# Tuning a minibinder against a fungal eliciting plant response-like protein

The starting design is a 94-residue minibinder that meets its target, an eliciting plant response-like protein from Dikarya, largely through loops.

Target sequence: MTAVACSDGANGLITRYKWQTQGQIPKFPYIGGAQAIAGWNSKSCGTCWKLSYKGKSINVLAIDHTDAGFNISPAAMNALTNNQAVKLGRVDATATQVAVSNCGLKK

Starting binder: MRYEFMIFSRGGRPVVGHFYRDGRLPLVRSPTPSSREEAIRAARALLRLIRRSRRFRRALRRHYSPRHIRRIARALRRAIRNGEVDAIFFSFEV

Co-folded model of the target and the binder:
């Protein structure tokens, strides 16, 4: 948790939820970096995103920065792509922000 | 719990994608190494860029403070030594 943009600070996930490791995130490993996270302590830290690809959808929690789109864990990509994460590496998908309850957060 | 280290890149370099005008699509990526050894090589390469490239550090500073860059470097050293760290997901243009 300390190396990602959403580590500490007022909007950080260590601060808000006391998660010291990524494995303590309720829906781990459905996590990733998102363009909405501009950098450290972004106001968009801990937002939940529904990603849809060829009729499959997953929800991922945004915990780190990426310049464009989403950079997600291998398990999340396999769920999105019917276990083709290694073969595909990247896909075009649609993304919609959803309520954080979809990522297992209580609010 | 064991976490695999990963770095997003295209051809070993960070890339910048673009959102489409209609608000659909961000490009979804997971540059998954095929083995633990490949993940360690990627971590070593990223650590070398952080240590040796002023241009790369300058690009990283657009999003992370010097303190956080030191945390990223520490996480990479642990990944190289043990192969077990929390993943990092960042990408950016250099």
């Amino acid at each position: 948790m300390t190396a990602v943009a959403c580590s500490d600070g007022a909007n950080g996930l260590i601060t808000r939820y006391k998660w010291q490791t990524q494995g303590q995130i309720p829906k781990f490993p459905y996590i990733g970096g998102a363009q909405a996270i501009a950098g450290w302590n972004s106001k968009s830290c801990g937002t939940c995103w529904k990603l849809s690809y060829k009729g499959k959808s997953i929800n991922v929690l945004a915990i780190d920065h990426t310049d464009a789109g989403f950079n997600i864990s291998p398990a999340a990509m396999n769920a999105l792509t019917n276990n083709q994460a290694v073969k595909l590496g990247r896909v075009d998908a649609t993304a919609t922000q959803v309520a954080v309850s979809n990522c297992g957060l209580k609010k | 719990m064991r976490y695999e280290f990963m770095i997003f890149s295209r051809g070993g370099r960070p890339v910048v994608g673009h959102f489409y005008r209609d608000g659909r699509l961000p490009l979804v990526r997971s540059p998954t190494p095929s083995s633990r050894e490949e993940a360690i090589r990627a971590a070593r390469a990223l650590l070398r860029l952080i240590r040796r490239s002023r241009r790369f550090r300058r690009a990283l500073r657009r999003h992370y403070s010097p303190r956080h860059i030191r945390r990223i470097a520490r996480a990479l050293r642990r990944a190289i030594r043990n192969g077990e760290v929390d993943a990092i997901f960042f990408s950016f243009e250099v």

Binder residues 27 to 30 pair backbones with target Phe70, Ile72, Gly89 and Val91. The binder's His63 and Tyr64 sit by target Trp40 and Asp64, while its tail runs from target Met1 to Asp67.

All structures and outcomes here are computed predictions, not laboratory measurements. Each trial alters the best design so far, called the template. Residues belong to the binder unless marked as the target's.

## Trial 1: F8M and H68N

Phe8, in the first strand, has no stable target contact, while helical His68 hydrogen-bonds to target Ser7 and Trp40. The pair is predicted to bind better and is kept. Asn68 rests against target Trp40 without those bonds, and Met8 finds no steady partner, so the contacts don't explain the gain.

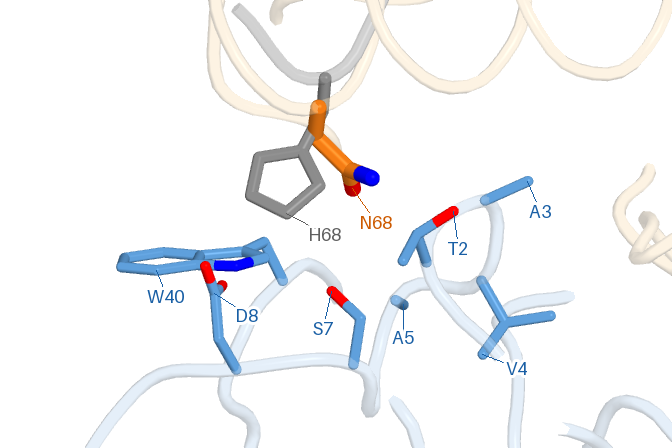
H68N near target Ser7 and Trp40, with the old side chain gray, the new one orange and target residues blue. Here and below, any dashes link polar atoms that lie close in one sampled model; the text counts only contacts that most of the models share.

## Trial 2: R10E

Arg10, also in the first strand, has no lasting hold on the target. Glutamate here is expected to enhance affinity greatly and joins the template. Glu10 lies against target Pro74 and Ala75 and hydrogen-bonds to the latter's backbone. These residues begin a helix, where exposed backbone NH groups probably suit a carboxylate better than a positive arginine.

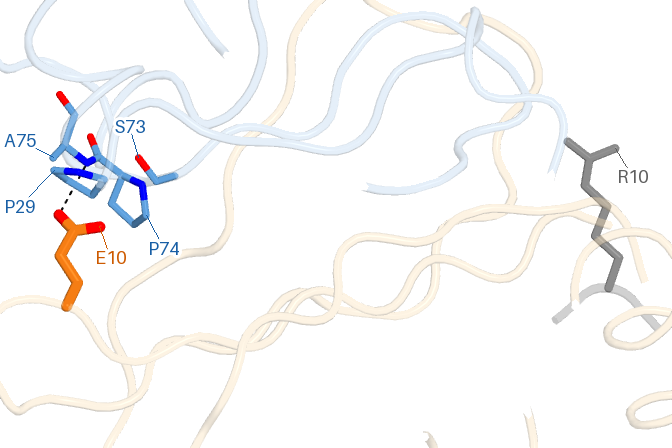
R10E beside target Pro74 and Ala75, with the old binder laid onto the new pose.

## Trial 3: E10K, Y64Q and V85E

Glu10 holds that helix end. In the loops, Tyr64 contacts target Ala5 and Asp64, and Val85's backbone bonds to target Gln22. The calculation strongly disfavors this trio. Lys10 and Glu85 disengage, and Gln64 only grazes the surface. Charge reversal and the missing ring could both contribute.

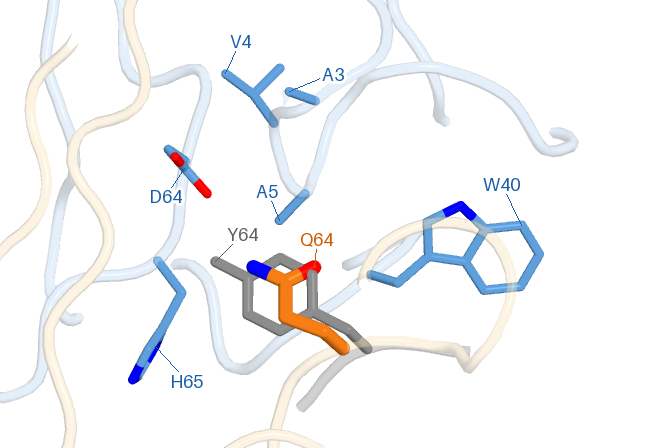
Y64Q near target Ala5, Trp40 and Asp64.

## Trial 4: S9T and Y64E

Ser9, in the first strand, brushes target Gln22 and Phe28; Tyr64 covers target Ala5 and hydrogen-bonds to target Asp64. This variant comes out far behind in the prediction. Its placement is too uncertain to read contacts from, though repulsion between Glu64 and target Asp64 is plausible.

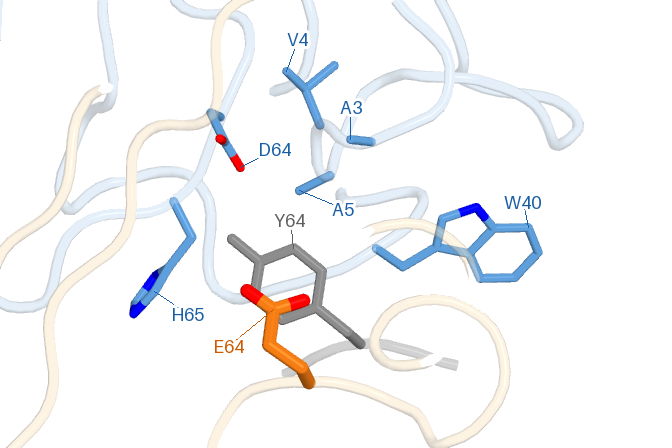
Y64E with target Ala5, Trp40 and Asp64.

## Trial 5: E10I and F89S

Glu10 bonds to target Ala75, while loop residue Phe89 nestles among target Ile31, Gly32, Asn71 and Ile72. Replacing both is expected to reduce affinity sharply. Ile10 touches target Phe28 instead, and Ser89 hydrogen-bonds to target Asn71 but gives up most of the ring's packing. Either lost anchor could be responsible.

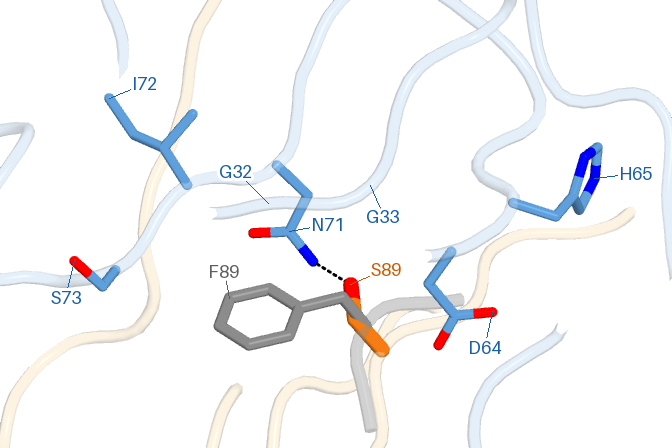
F89S among target Gly32, Asp64, Asn71 and Ile72.

## Trial 6: V15Y

Val15, in the second strand, leans on target Pro74. The tyrosine version is predicted to bind worse. Its ring reaches only the same proline, while Ser91 loses backbone pairing with target His65, so the added bulk may shift the binder.

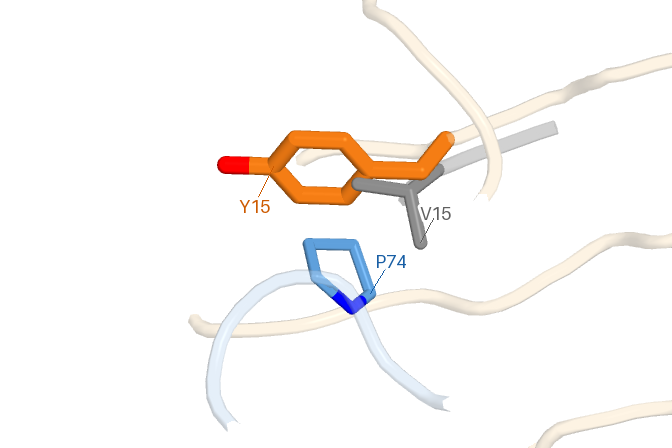
V15Y beside target Pro74.

## Trial 7: L25K and L27I

In the pairing loop, Leu25 skims target Ala68, and Leu27 bonds through its backbone to target Phe70 and Asp92. The combination is heavily disfavored by the calculation. Lys25 stays peripheral, while Ile27 contacts target Arg90 through Asp92 but loses the bond to the latter. Isoleucine's branching near the backbone may strain the loop, though neither change is isolated.

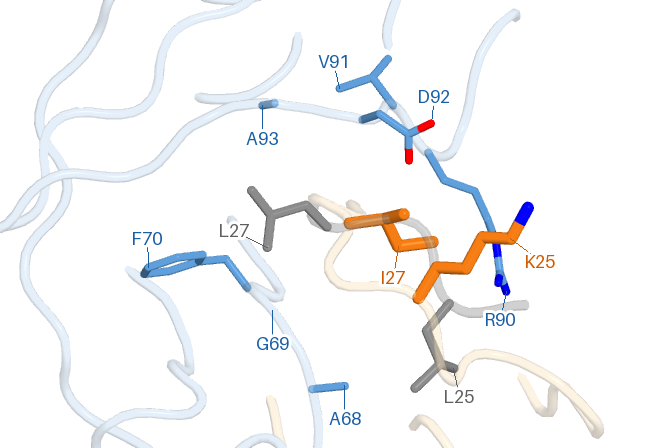
L27I and L25K near target Ala68, Phe70 and Asp92.

## Trial 8: R2K and A87F

Arg2, in the first strand, forms a salt bridge with target Asp67, and loop residue Ala87 meets target Gln22. Predicted binding is much worse. Phe87 adds contacts with target Phe28, Ile31 and Ser73, but Lys2 loses the bridge. The ring may also crowd Met8, which loses its contacts with target Phe28 and Ser73.

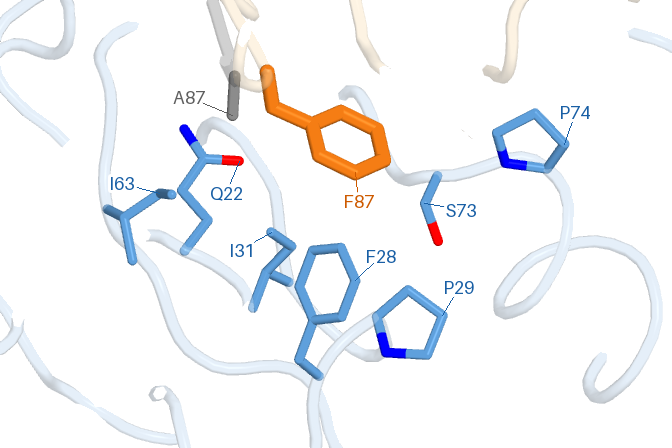
A87F among target Gln22, Phe28, Ile31 and Ser73.

## Trial 9: D86E

Loop residue Asp86 hydrogen-bonds to the backbone of target Met1. Lengthening it leaves predicted affinity about level, and the template stays. Glu86 bonds to target Thr2 instead, apparently an even exchange.

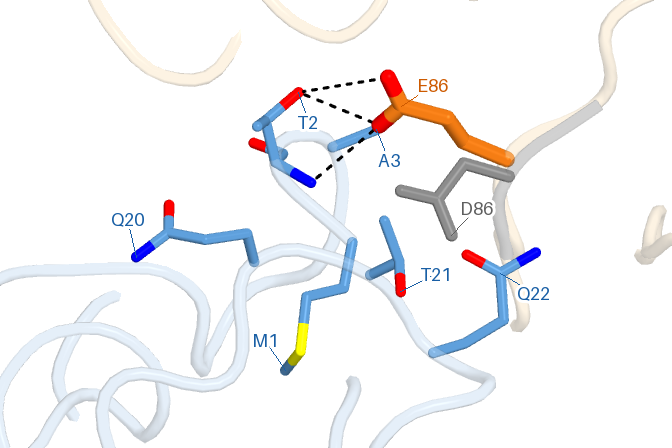
D86E beside target Met1 and Thr2.

## Trial 10: Y20W and I72L

Tyr20, in the second strand, makes no regular target contact, and helical Ile72 touches target Ala3. The pair falls far behind in the prediction. Trp20 remains unengaged and Leu72 keeps the same partner, so local contacts don't explain it, although hydrogen bonds to target His65 and Asp67 disappear elsewhere.

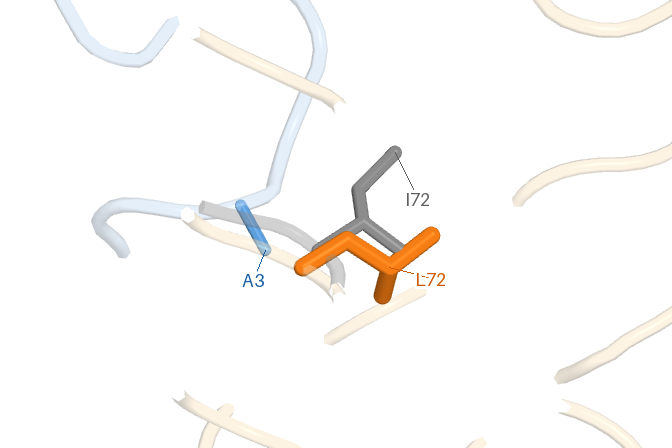
I72L next to target Ala3.

## Trial 11: V15Y, L27S and D86E

Val15 touches target Pro74, Leu27 lies along target Phe70 and Asp92, and Asp86 holds target Met1. Together the changes are favored by the calculation, and all enter the template. Ser27 adds hydrogen bonds to the backbones of target Val91 and Ala93, Glu86 engages target Met1 through Ala3, and Tyr15 stays on the proline. Since V15Y alone was disfavored and D86E was neutral, the small, polar serine is the likeliest cause, perhaps helped by its companions.

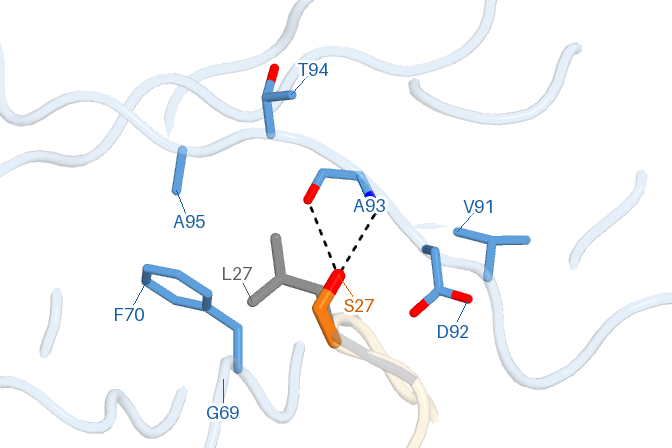
L27S near target Phe70, Val91, Asp92 and Ala93.

## Trial 12: F19L and S34L

Phe19, in the second strand, grazes target Arg90, while loop residue Ser34 has no consistent partner. These changes are expected to reduce affinity. Neither leucine engages the target, and Glu10 slips off target Pro74, suggesting an indirect effect.

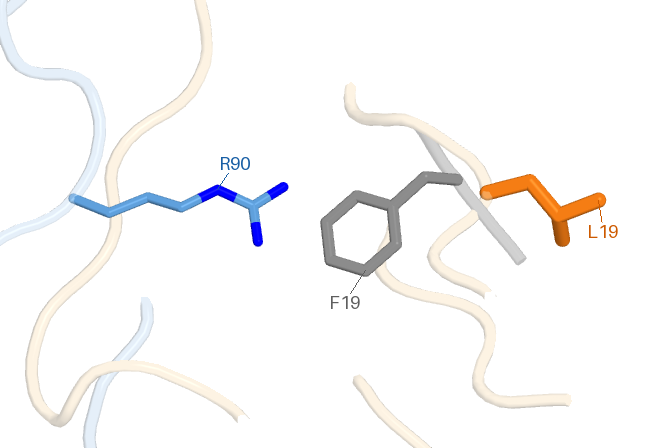
F19L near target Arg90.

## Trial 13: E86V

Glu86 hydrogen-bonds to target Met1, Thr2 and Ala3. With valine, the design is predicted to bind far worse. Val86 merely brushes target Ala3. This end of the target chain appears to want a hydrogen-bond acceptor, which aspartate and glutamate side chains offer and valine's cannot.

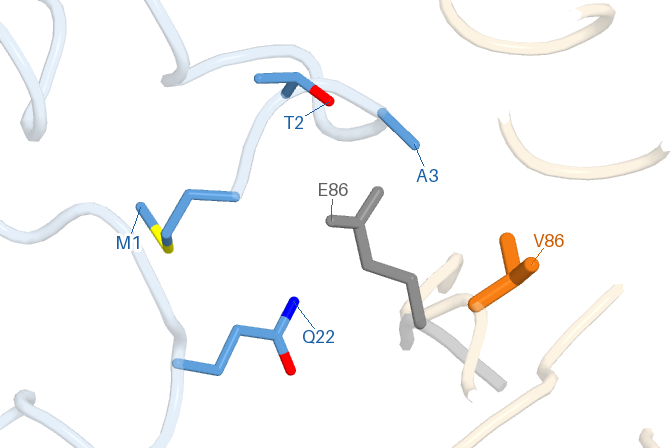
E86V beside target Met1, Thr2 and Ala3.

## Trial 14: F19L and I88L

Phe19 sits at the fringe of target Arg90, and loop residue Ile88 rests on target Ala3. This pair comes out ahead in the prediction and becomes the template. Both leucines keep their predecessors' contacts, leaving the gain unexplained. A better fit for Leu88 is possible, but neither change is tested alone.

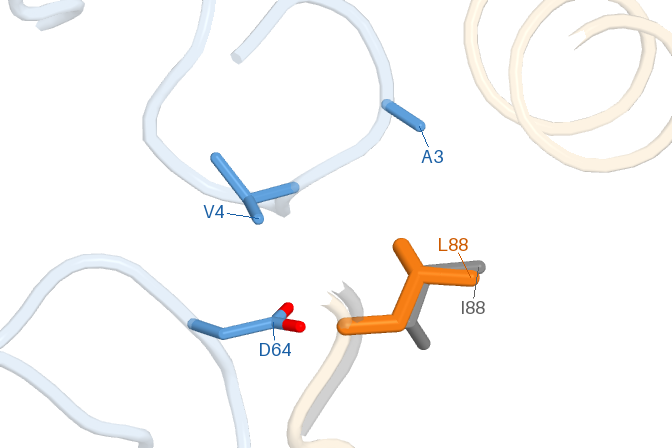
I88L near target Ala3, Val4 and Asp64.

## Trial 15: V28S and R71L

Val28 reaches from the pairing loop into target Leu51, Ile72 and Met77, while helical Arg71 forms a salt bridge with target Asp8. Expected affinity drops steeply. Ser28 keeps its backbone bond but loses the hydrophobic contacts, and Leu71 retains only target Thr2. Both the vacated greasy patch and the broken bridge may matter.

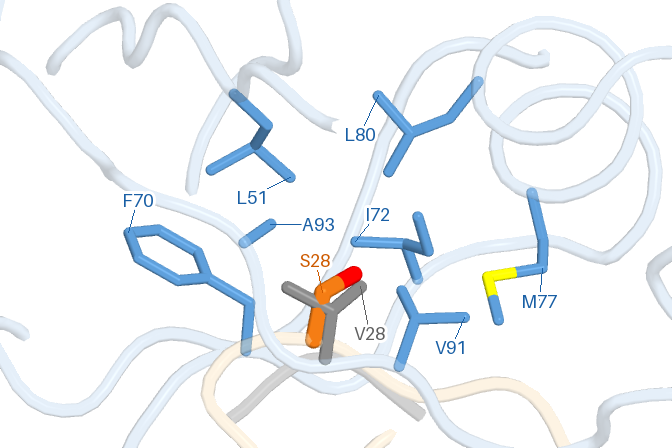
V28S among target Leu51, Ile72, Met77 and Val91.

## Trial 16: R24K, R71A and F92S

Loop residue Arg24 pairs with target Asp92, and Arg71 with target Asp8; Phe92, in the last strand, skims target His65 and Asp67. The calculation strongly disfavors the set. Both salt bridges vanish, while Ala71 contacts target Thr2 and Ala3, and Ser92 stays marginal. Lost charge pairing is a likely reason, though removing Phe92 could also unsettle the fold.

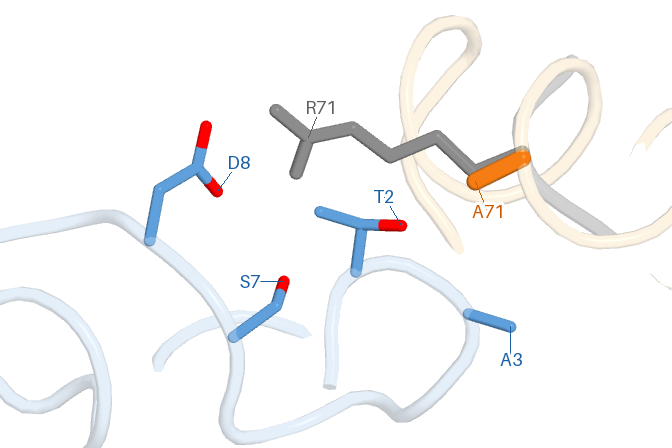
R71A near target Thr2, Ala3 and Asp8.

## Trial 17: P26R and S30Q

Within the pairing loop, Pro26 lies against target Arg90 and Val91, and Ser30 against target Ile72 and Met77. The variant is predicted to bind much worse. Arg26 makes only faint contact, and Gln30 gains target Ala85 but leaves target Ile72. The loop may miss proline's rigidity, serine's compactness or both.

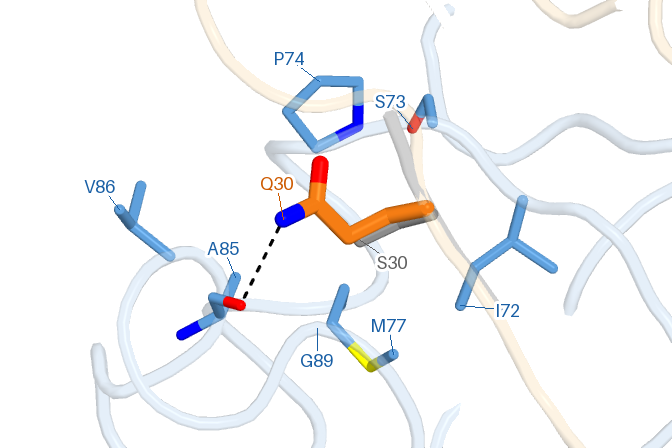
S30Q among target Ile72, Met77 and Ala85.

## Trial 18: M6G

Met6, in the first strand, presses against target Asn71. Removing its side chain puts the design far behind in the prediction. Gly6 hardly reaches that residue, and Glu10 loses its bond to target Ala75. Glycine probably both removes packing and loosens the strand.

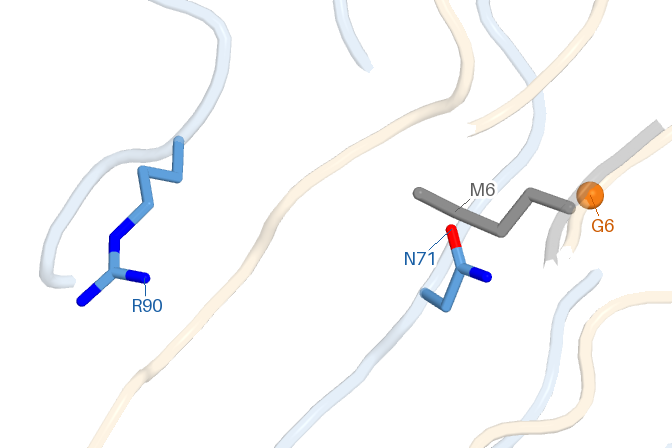
M6G near target Asn71 and Arg90.

## The final design and what this target wants

The best design comes from trial 14 and carries F8M, R10E, V15Y, F19L, L27S, H68N, D86E and I88L. It is predicted to bind far better than the start, with a confidently modelled interface.

Final binder: MRYEFMIMSEGGRPYVGHLYRDGRLPSVRSPTPSSREEAIRAARALLRLIRRSRRFRRALRRHYSPRNIRRIARALRRAIRNGEVEALFFSFEV

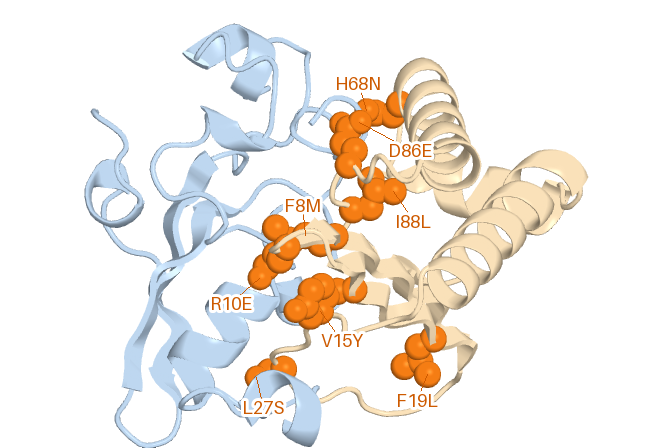
The final complex, with the target pale blue, the binder pale orange and side chains that differ from the start as orange spheres.

The predictions favor side chains that hydrogen-bond to exposed target backbone: glutamate at binder position 10 for the helix starting at target Pro74, an acid at 86 for the target's N-terminal end, and probably serine at 27 for target Ala93. They also favor methionine over glycine at 6.

Combined changes give less direct support for hydrophobic Val28, aromatic Tyr64 and Phe89, compact Pro26, Ser30 and Ala87, and arginines at 2, 24 and 71 facing target aspartates. The calculations argue against stripping the acids, swapping buried hydrophobic groups for serine, or adding bulk to closely fitted loops. Even lysine for arginine deserves caution, since it loses the modelled salt bridge wherever it is tried.